Designing a minibinder for a DUF4783 domain-containing protein

The target is a DUF4783 domain-containing protein from a Saprospiraceae bacterium.

Target sequence: MKTLLLSFVVVTSLAVDQNMESIYQAMSSGQVDQLLAQMDDQIELHVLDHQTIYDKSLVRNHLQKFFQDHKPKSCQPIHKGANKSDETSFTIAKLTTEDGEYRVFFYFKQQGDKFLIQEMRIDQD

Starting binder sequence: NEKYNLEILVGSDEENYIFLVRLSKKSNPFKILYDKLIFYSKKESKLTQDEYYEELKEDVLKRLQ

Predicted complex (target, then binder):
């Protein structure tokens, strides 16, 4: 008889191998400069009911304001996916703050040997 | 179709198959014409993940013709 235990091991190792932990750590601690370092120059940011920001030079202040108004406690991934060539991916995470929970969407695109954030959206959970 | 970029990102969690469907023109890849996040329940699914992928791809391609 064959066991199902081998399937569980494969799933857990894939989750650990992804280089998303620095982004989730930056979200959970409100480290805006760490997020900016992972952003493409062509970035789209949408925070709650505000208009979408397309200019990376404006992103710092908008994220700083969000983290000041909603002090983060933790950020945990919920969903992820990628295209078949692995050139783009997305993640959805739950951001827990002192005043509530938010859903954060990230869209990544490969730029050379790095994956950079091209789109970020924060919505009420 | 050489006029369009169709991108379908595929994922799953314990409960769902997850698809992000994105469409743009090759002449202007930064303007997203269609952008949809789609969930299918694994418990209620009648198709495999690959079958859902192909069905979504075909549905979008038919709409472009």
């Amino acid at each position: 008889m064959k066991t199902l235990l081998l399937s569980f091991v494969v799933v857990t190792s894939l989750a650990v191998d992804q280089n998303m932990e620095s982004i989730y750590q930056a979200m959970s601690s409100g480290q805006v400069d760490q997020l900016l370092a992972q952003m493409d120059d062509q970035i789209e940011l949408h925070v709650l009911d505000h208009q979408t920001i397309y200019d990376k030079s404006l992103v710092r202040n908008h994220l700083q304001k969000f983290f000041q108004d909603h002090k983060p406690k933790s950020c945990q991934p919920i969903h992820k996916g990628a295209n078949k060539s692995d050139e783009t991916s997305f993640t959805i995470a739950k951001l827990t703050t002192e005043d509530g929970e938010y859903r954060v969407f990230f869209y990544f695109k490969q730029q050379g040997d790095k994956f950079l954030i091209q789109e970020m959206r924060i919505d009420q959970d | 179709n050489e006029k369009y970029n169709l991108e379908i990102l595929v994922g799953s969690d314990e409960e769902n198959y997850i698809f992000l469907v994105r469409l743009s023109k090759k002449s202007n890849p930064f303007k997203i014409l269609y952008d949809k996040l789609i969930f299918y329940s694994k418990k209620e699914s009648k198709l495999t993940q690959d079958e859902y992928y192909e069905e979504l791809k075909e549905d979008v391609l038919k709409r472009l013709q």

Every structure and outcome here is a computed prediction, and none comes from an experiment.

1. Is E7W predicted to weaken the interaction between binder and target? Yes, greatly. In the starting design, E7 on the binder's first strand hydrogen-bonds to target N83, T88 and Y107 and rests against T88. With tryptophan, the model finds no reliable binding arrangement, probably because the bulky ring cannot replace the carboxylate as a hydrogen-bond acceptor. The starting design remains the template, meaning the best design so far, on which each variant is built and against which it is judged.

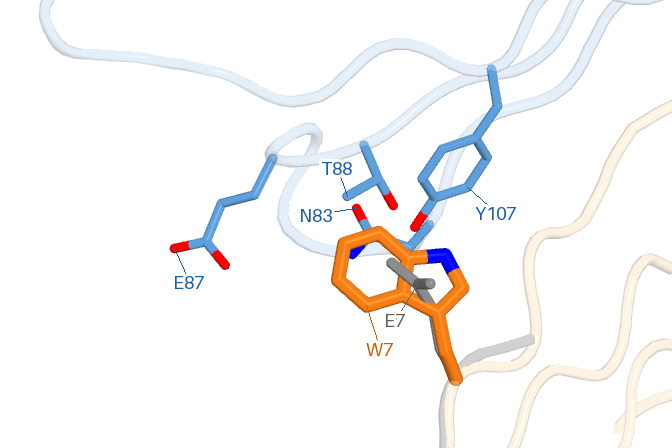
E7W is overlaid on the template's pose near target N83, E87, T88 and Y107, with the old side chain gray, the new one orange and target residues blue. Throughout, dashed lines are the polar contacts of just the one model drawn; a bond that most other predictions lack is treated as absent in the text.

2. In the computational model, does G11E tighten or loosen the complex? It loosens it sharply. Binder G11, on the first strand, only grazes target K80 and G81, yet glutamate leaves the binder's placement uncertain. There may be little room for a side chain where the chains run so close.

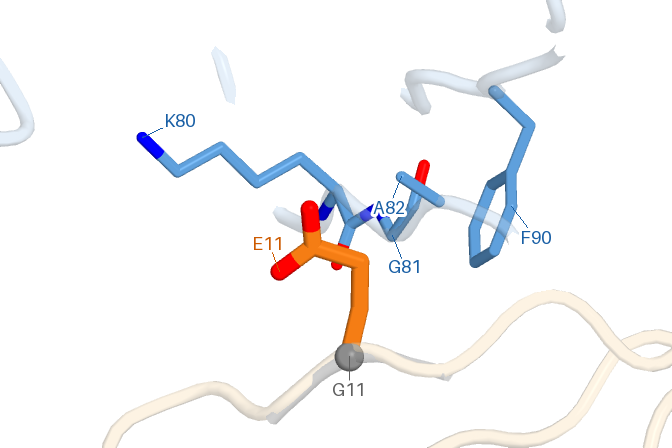
G11E is overlaid on the template's pose beside target K80, G81, A82 and F90.

3. Could L9I weaken the predicted interaction? Yes, it likely weakens it a great deal. Binder L9 reaches from the first strand to nestle among target A82, N83, T88, S89, F90 and Y107, whereas the isoleucine variant cannot be docked with confidence. Isoleucine is similarly hydrophobic but branches nearer the backbone, which suggests that this pocket selects for shape.

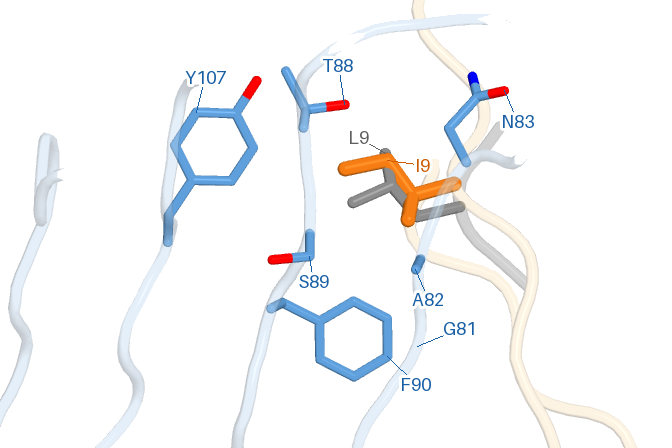
L9I is shown with target G81, A82, N83, T88, S89, F90 and Y107.

4. Does the G11P variant come out better, worse or tied in the prediction? Far worse. Glycine's light touch on target K80 and G81 gives way to an uncertain complex. Proline adds bulk and restricts the backbone, which could disturb the hydrogen bond between the backbones of neighboring binder V10 and target A82. Both substitutions at this position point to a need for glycine's small size or flexibility.

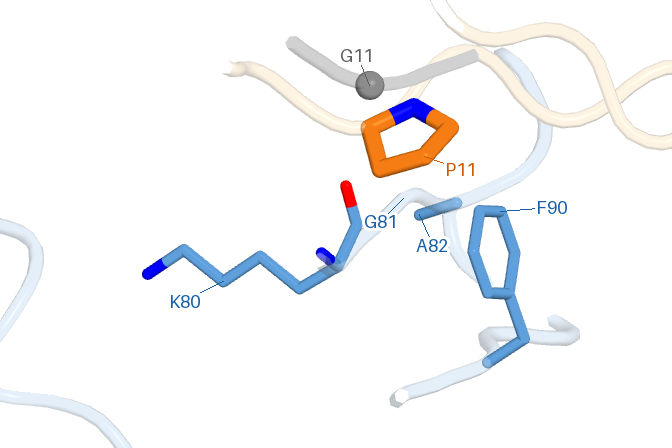
G11P is overlaid on the template's pose near target K80, G81, A82 and F90.

5. With E7N, is the binder expected to become less sticky toward the target? No, it is predicted to become stickier. Asparagine keeps the hydrogen bonds to target N83, T88 and Y107, although it no longer packs against T88, and binder L20 gains contact with Y107. The shorter side chain may satisfy the same polar partners with a neater fit. E7N joins the template.

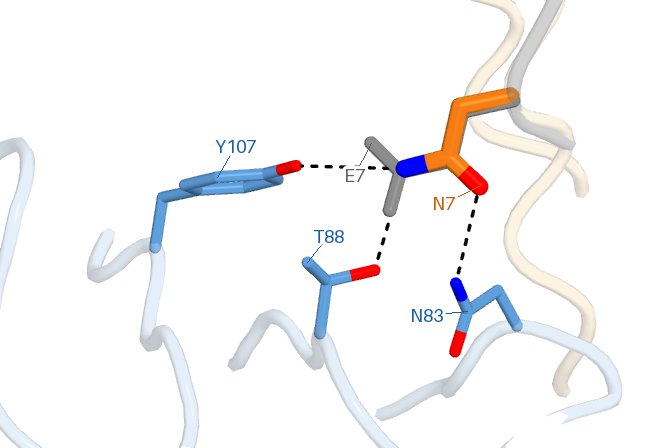
E7N is shown with target N83, T88 and Y107.

6. Is the I8R variant predicted to bind more strongly? No, it appears to bind much more weakly. Binder I8, on the first strand, just brushes target A82 and N83, but arginine leaves no dependable docking. Such slight contacts do not explain the loss; isoleucine may instead support the binder's own fold.

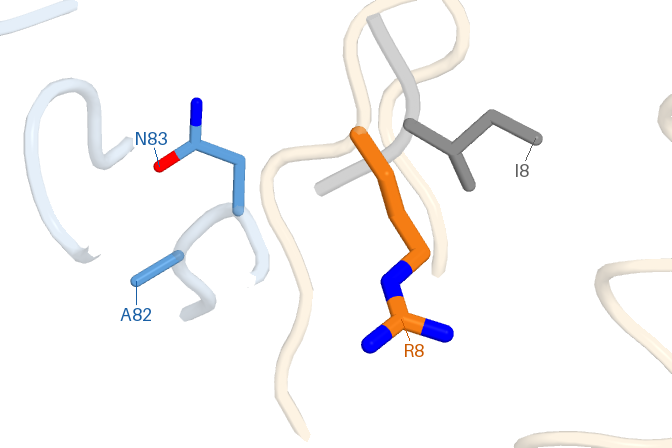
I8R is overlaid on the template's pose near target A82 and N83.

7. Does L20F weaken the modelled interaction? Yes, severely. Binder L20, on the second strand, lies against the aromatic target residues F90, F105 and Y107. Phenylalanine touches the same residues, but binder R22 loses its packing against Y107. The larger ring may crowd a site that suits leucine's shape, though this small contact change hardly accounts for so large a drop.

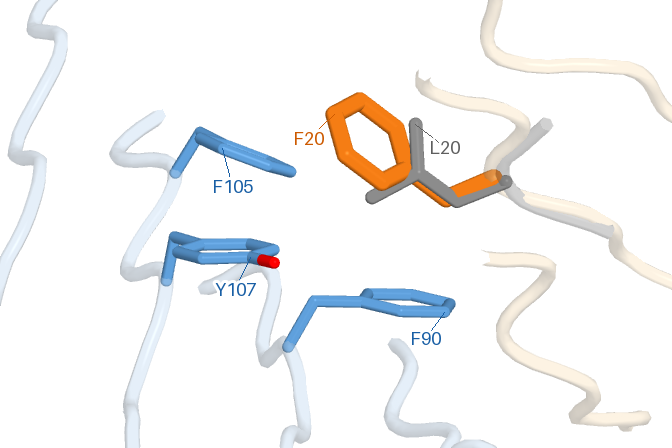
L20F is shown with target F90, F105 and Y107.

8. In the model, does I8T tighten or loosen the complex? It loosens it greatly. The faint contact of binder I8 with target A82 and N83 gives way to an unsettled placement. Threonine keeps the branching near the backbone that favors strands, but is smaller and polar, so branching alone seems insufficient.

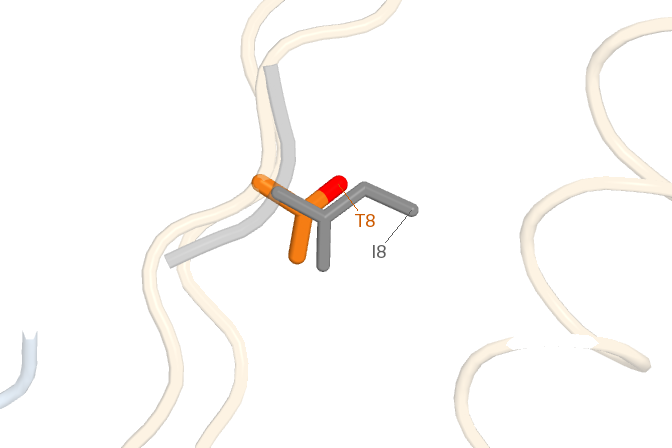
I8T is overlaid on the template's pose, with no target residue close enough to draw.

9. Could I8G weaken the predicted interaction? Yes, it likely weakens it drastically. Glycine removes the side chain of a binder residue that only skims target A82 and N83, and no convincing complex emerges. Lost hydrophobic bulk and a floppier strand are plausible causes.

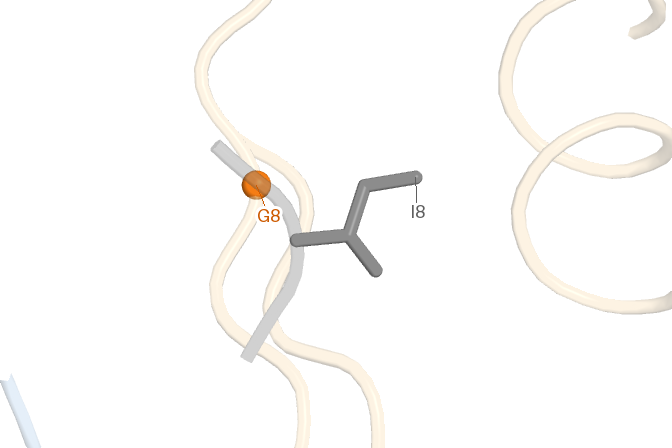
I8G is shown with no target residue close enough to draw.

10. Is the R22N variant modelled as better, worse or tied? Much worse. From the binder's second strand, R22 leans on target Y107 and forms a salt bridge with E119. With asparagine, the model cannot settle on a binding mode. A short, neutral side chain presumably supplies neither the reach nor the charge these contacts need.

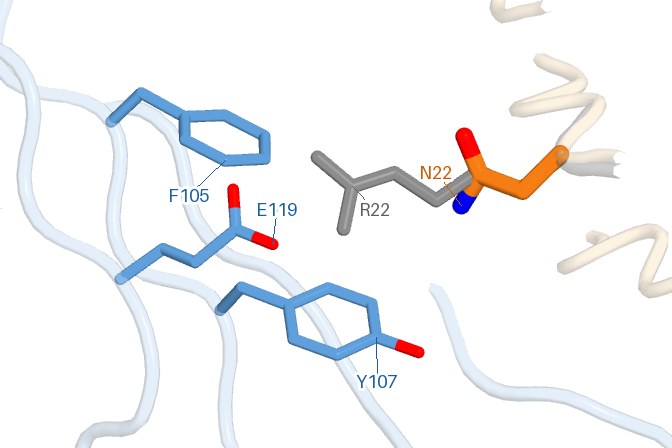
R22N is overlaid on the template's pose near target F105, Y107 and E119.

11. With N7T, does the binder become less sticky in the prediction? Yes, far less sticky. Binder N7 hydrogen-bonds to target N83, T88 and Y107, while the threonine variant has no trustworthy docked position. Polarity alone seems inadequate: a hydroxyl close to the backbone probably cannot bridge these partners as an amide or carboxylate can.

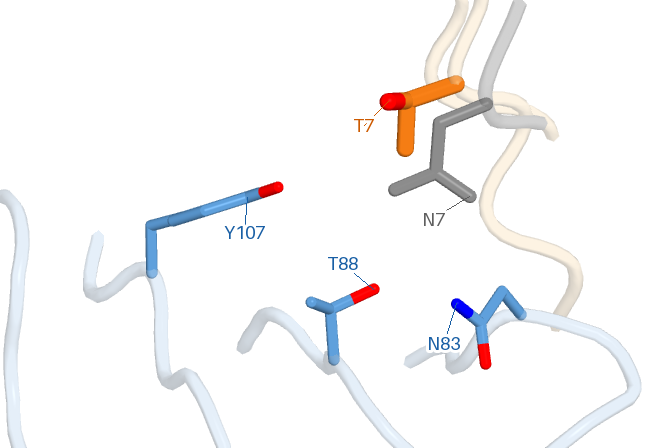
N7T is shown with target N83, T88 and Y107.

12. Is the F39L variant predicted to bind more strongly? Yes, it appears to. On the binder's third strand, leucine touches target H79 just as phenylalanine does. Binder L37 gains packing against target I92, and D50, in the binder's helix, gains a salt bridge with target K84. Meanwhile binder D13 loses a hydrogen bond to H79, and binder L20 loses contact with Y107. The smaller side chain may let the binder settle more favorably overall. F39L joins E7N in the template.

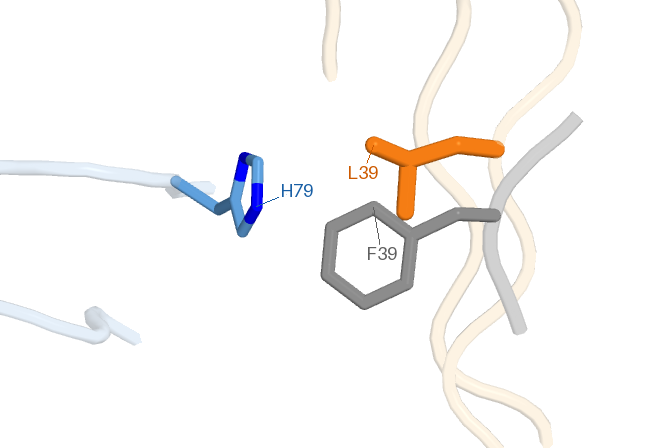
F39L is shown with target H79.

13. Is L20I expected to weaken the interaction? Yes, by a wide margin. Binder L20 now rests on target F90 and F105, and isoleucine leaves the docking in doubt. Since phenylalanine also fares badly, this aromatic patch seems to require leucine's particular shape as well as hydrophobicity.

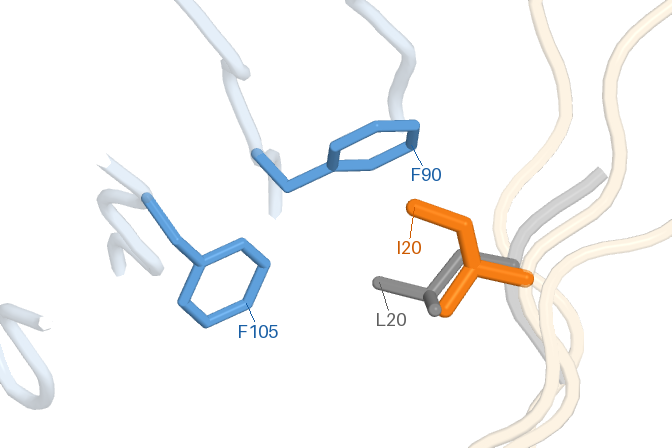
L20I is overlaid on the template's pose beside target F90 and F105.

14. In the computational model, does I8Q tighten or loosen the complex? It loosens it substantially. Binder I8 makes only glancing contact with target A82, N83 and K84, yet glutamine yields no well-defined complex. Every replacement tried here is less hydrophobic than isoleucine, which is consistent with a role in holding the binder's strand in place.

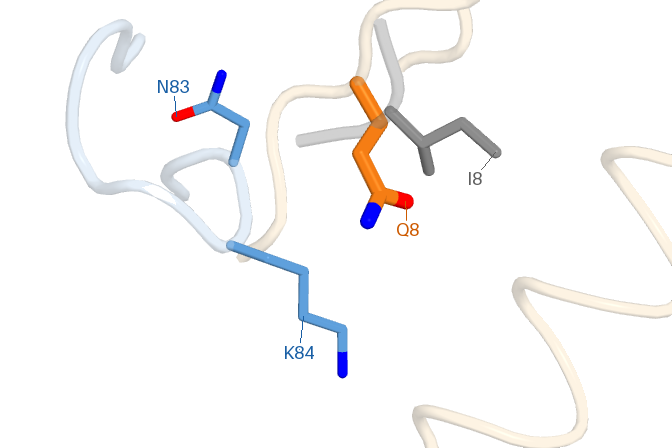
I8Q is overlaid on the template's pose near target N83 and K84.

15. Could I32L weaken the predicted interaction? Unlikely; it should strengthen it. Position 32 lies in a binder loop, and neither side chain makes lasting contact with the target. Binder R22 gains packing against target F105, although binder D35 comes close to the similarly charged target E119. Any benefit is probably indirect, perhaps through a small adjustment of the loop and nearby strands. I32L is carried into the template.

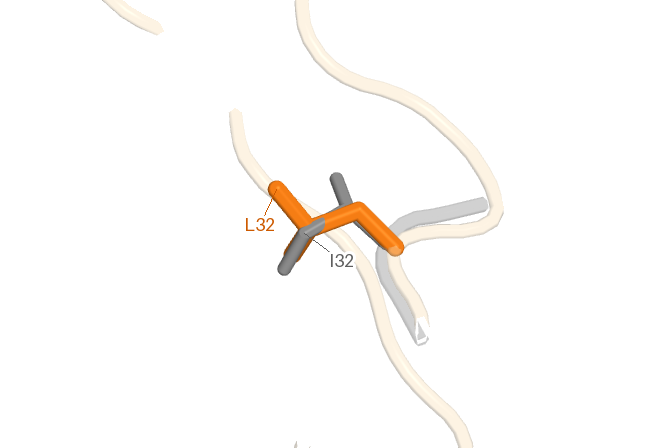
I32L is shown with no target residue close enough to draw.

16. Does the D35E variant come out better, worse or tied in the model? About tied. On the binder's third strand, the longer glutamate gains a salt bridge with target R121 but stays near the negative E119. Binder L39 picks up contact with target H79, while binder R22 loses its packing against F105 and sits near the positive R121. These gains and losses may cancel, and the template keeps D35.

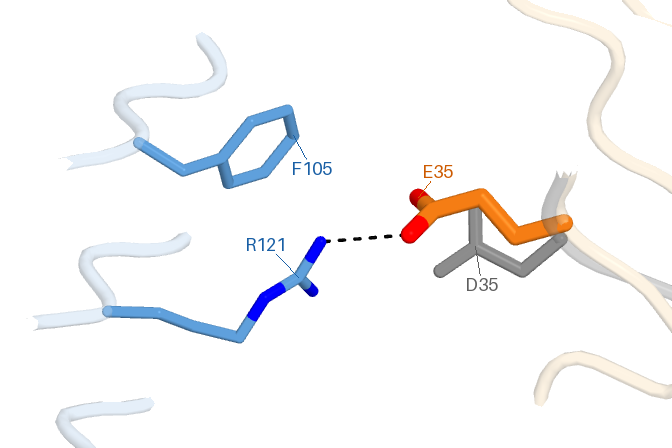
D35E is shown with target F105 and R121.

17. With N7D, is the binder predicted to become less sticky? No, it is about equally sticky. Aspartate preserves the hydrogen bonds to target N83, T88 and Y107 and adds packing against T88, while binder F30, in a loop, gains contact with target Q42. Because aspartate and asparagine are nearly the same shape, the tie suggests that length and hydrogen-bond geometry matter more here than charge. The template keeps N7.

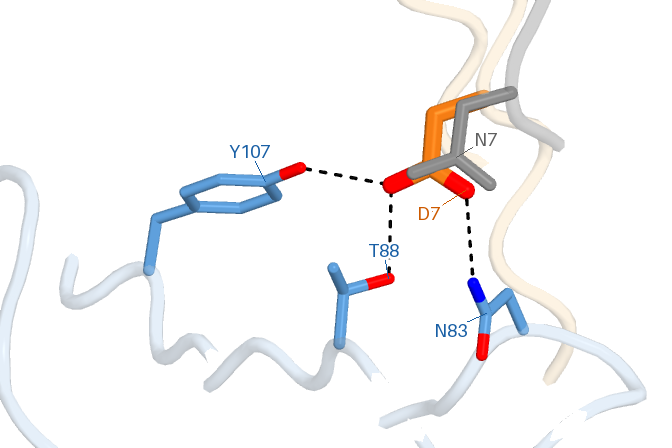
N7D is shown with target N83, T88 and Y107.

The best design overall carries E7N, I32L and F39L. It is predicted to bind far better than the starting design, and its interface is modelled with confidence.

Final binder sequence: NEKYNLNILVGSDEENYIFLVRLSKKSNPFKLLYDKLILYSKKESKLTQDEYYEELKEDVLKRLQ

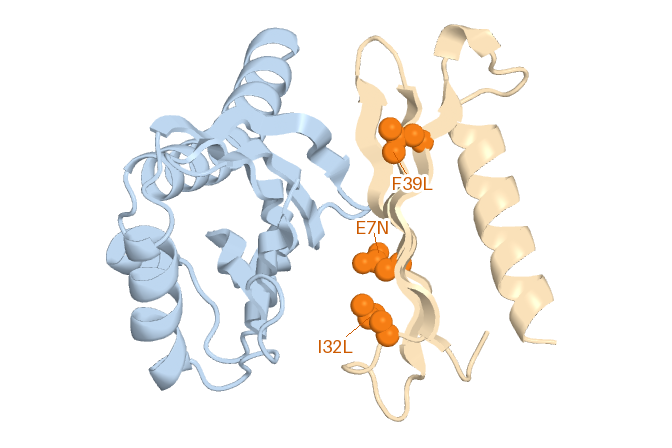
The whole final complex is shown with the target pale blue, the binder pale orange and the side chains that differ from the start as orange spheres.

For this target, the predictions favor a binder whose first strand follows target residues 80 to 83, with the backbone of binder V10 hydrogen-bonded to A82. Binder position 7 does best with a short asparagine or aspartate meeting target N83, T88 and Y107. Leucines at binder positions 9 and 20 cover the surface around target F90, and arginine at 22 lies on target F105 and Y107 while pairing with E119. Around this core, binder I18 touches target H79, binder L37 meets target F90 and I92, and binder D50 and Y53 engage target K84.

The predictions also favor keeping binder I8 and G11, despite their slight contacts, and placing leucine at 32 and 39, where the gains appear indirect. They argue against tryptophan or threonine at 7, less hydrophobic residues at 8, isoleucine at 9 or 20, glutamate or proline at 11, phenylalanine at 20, and a short, neutral residue such as asparagine at 22.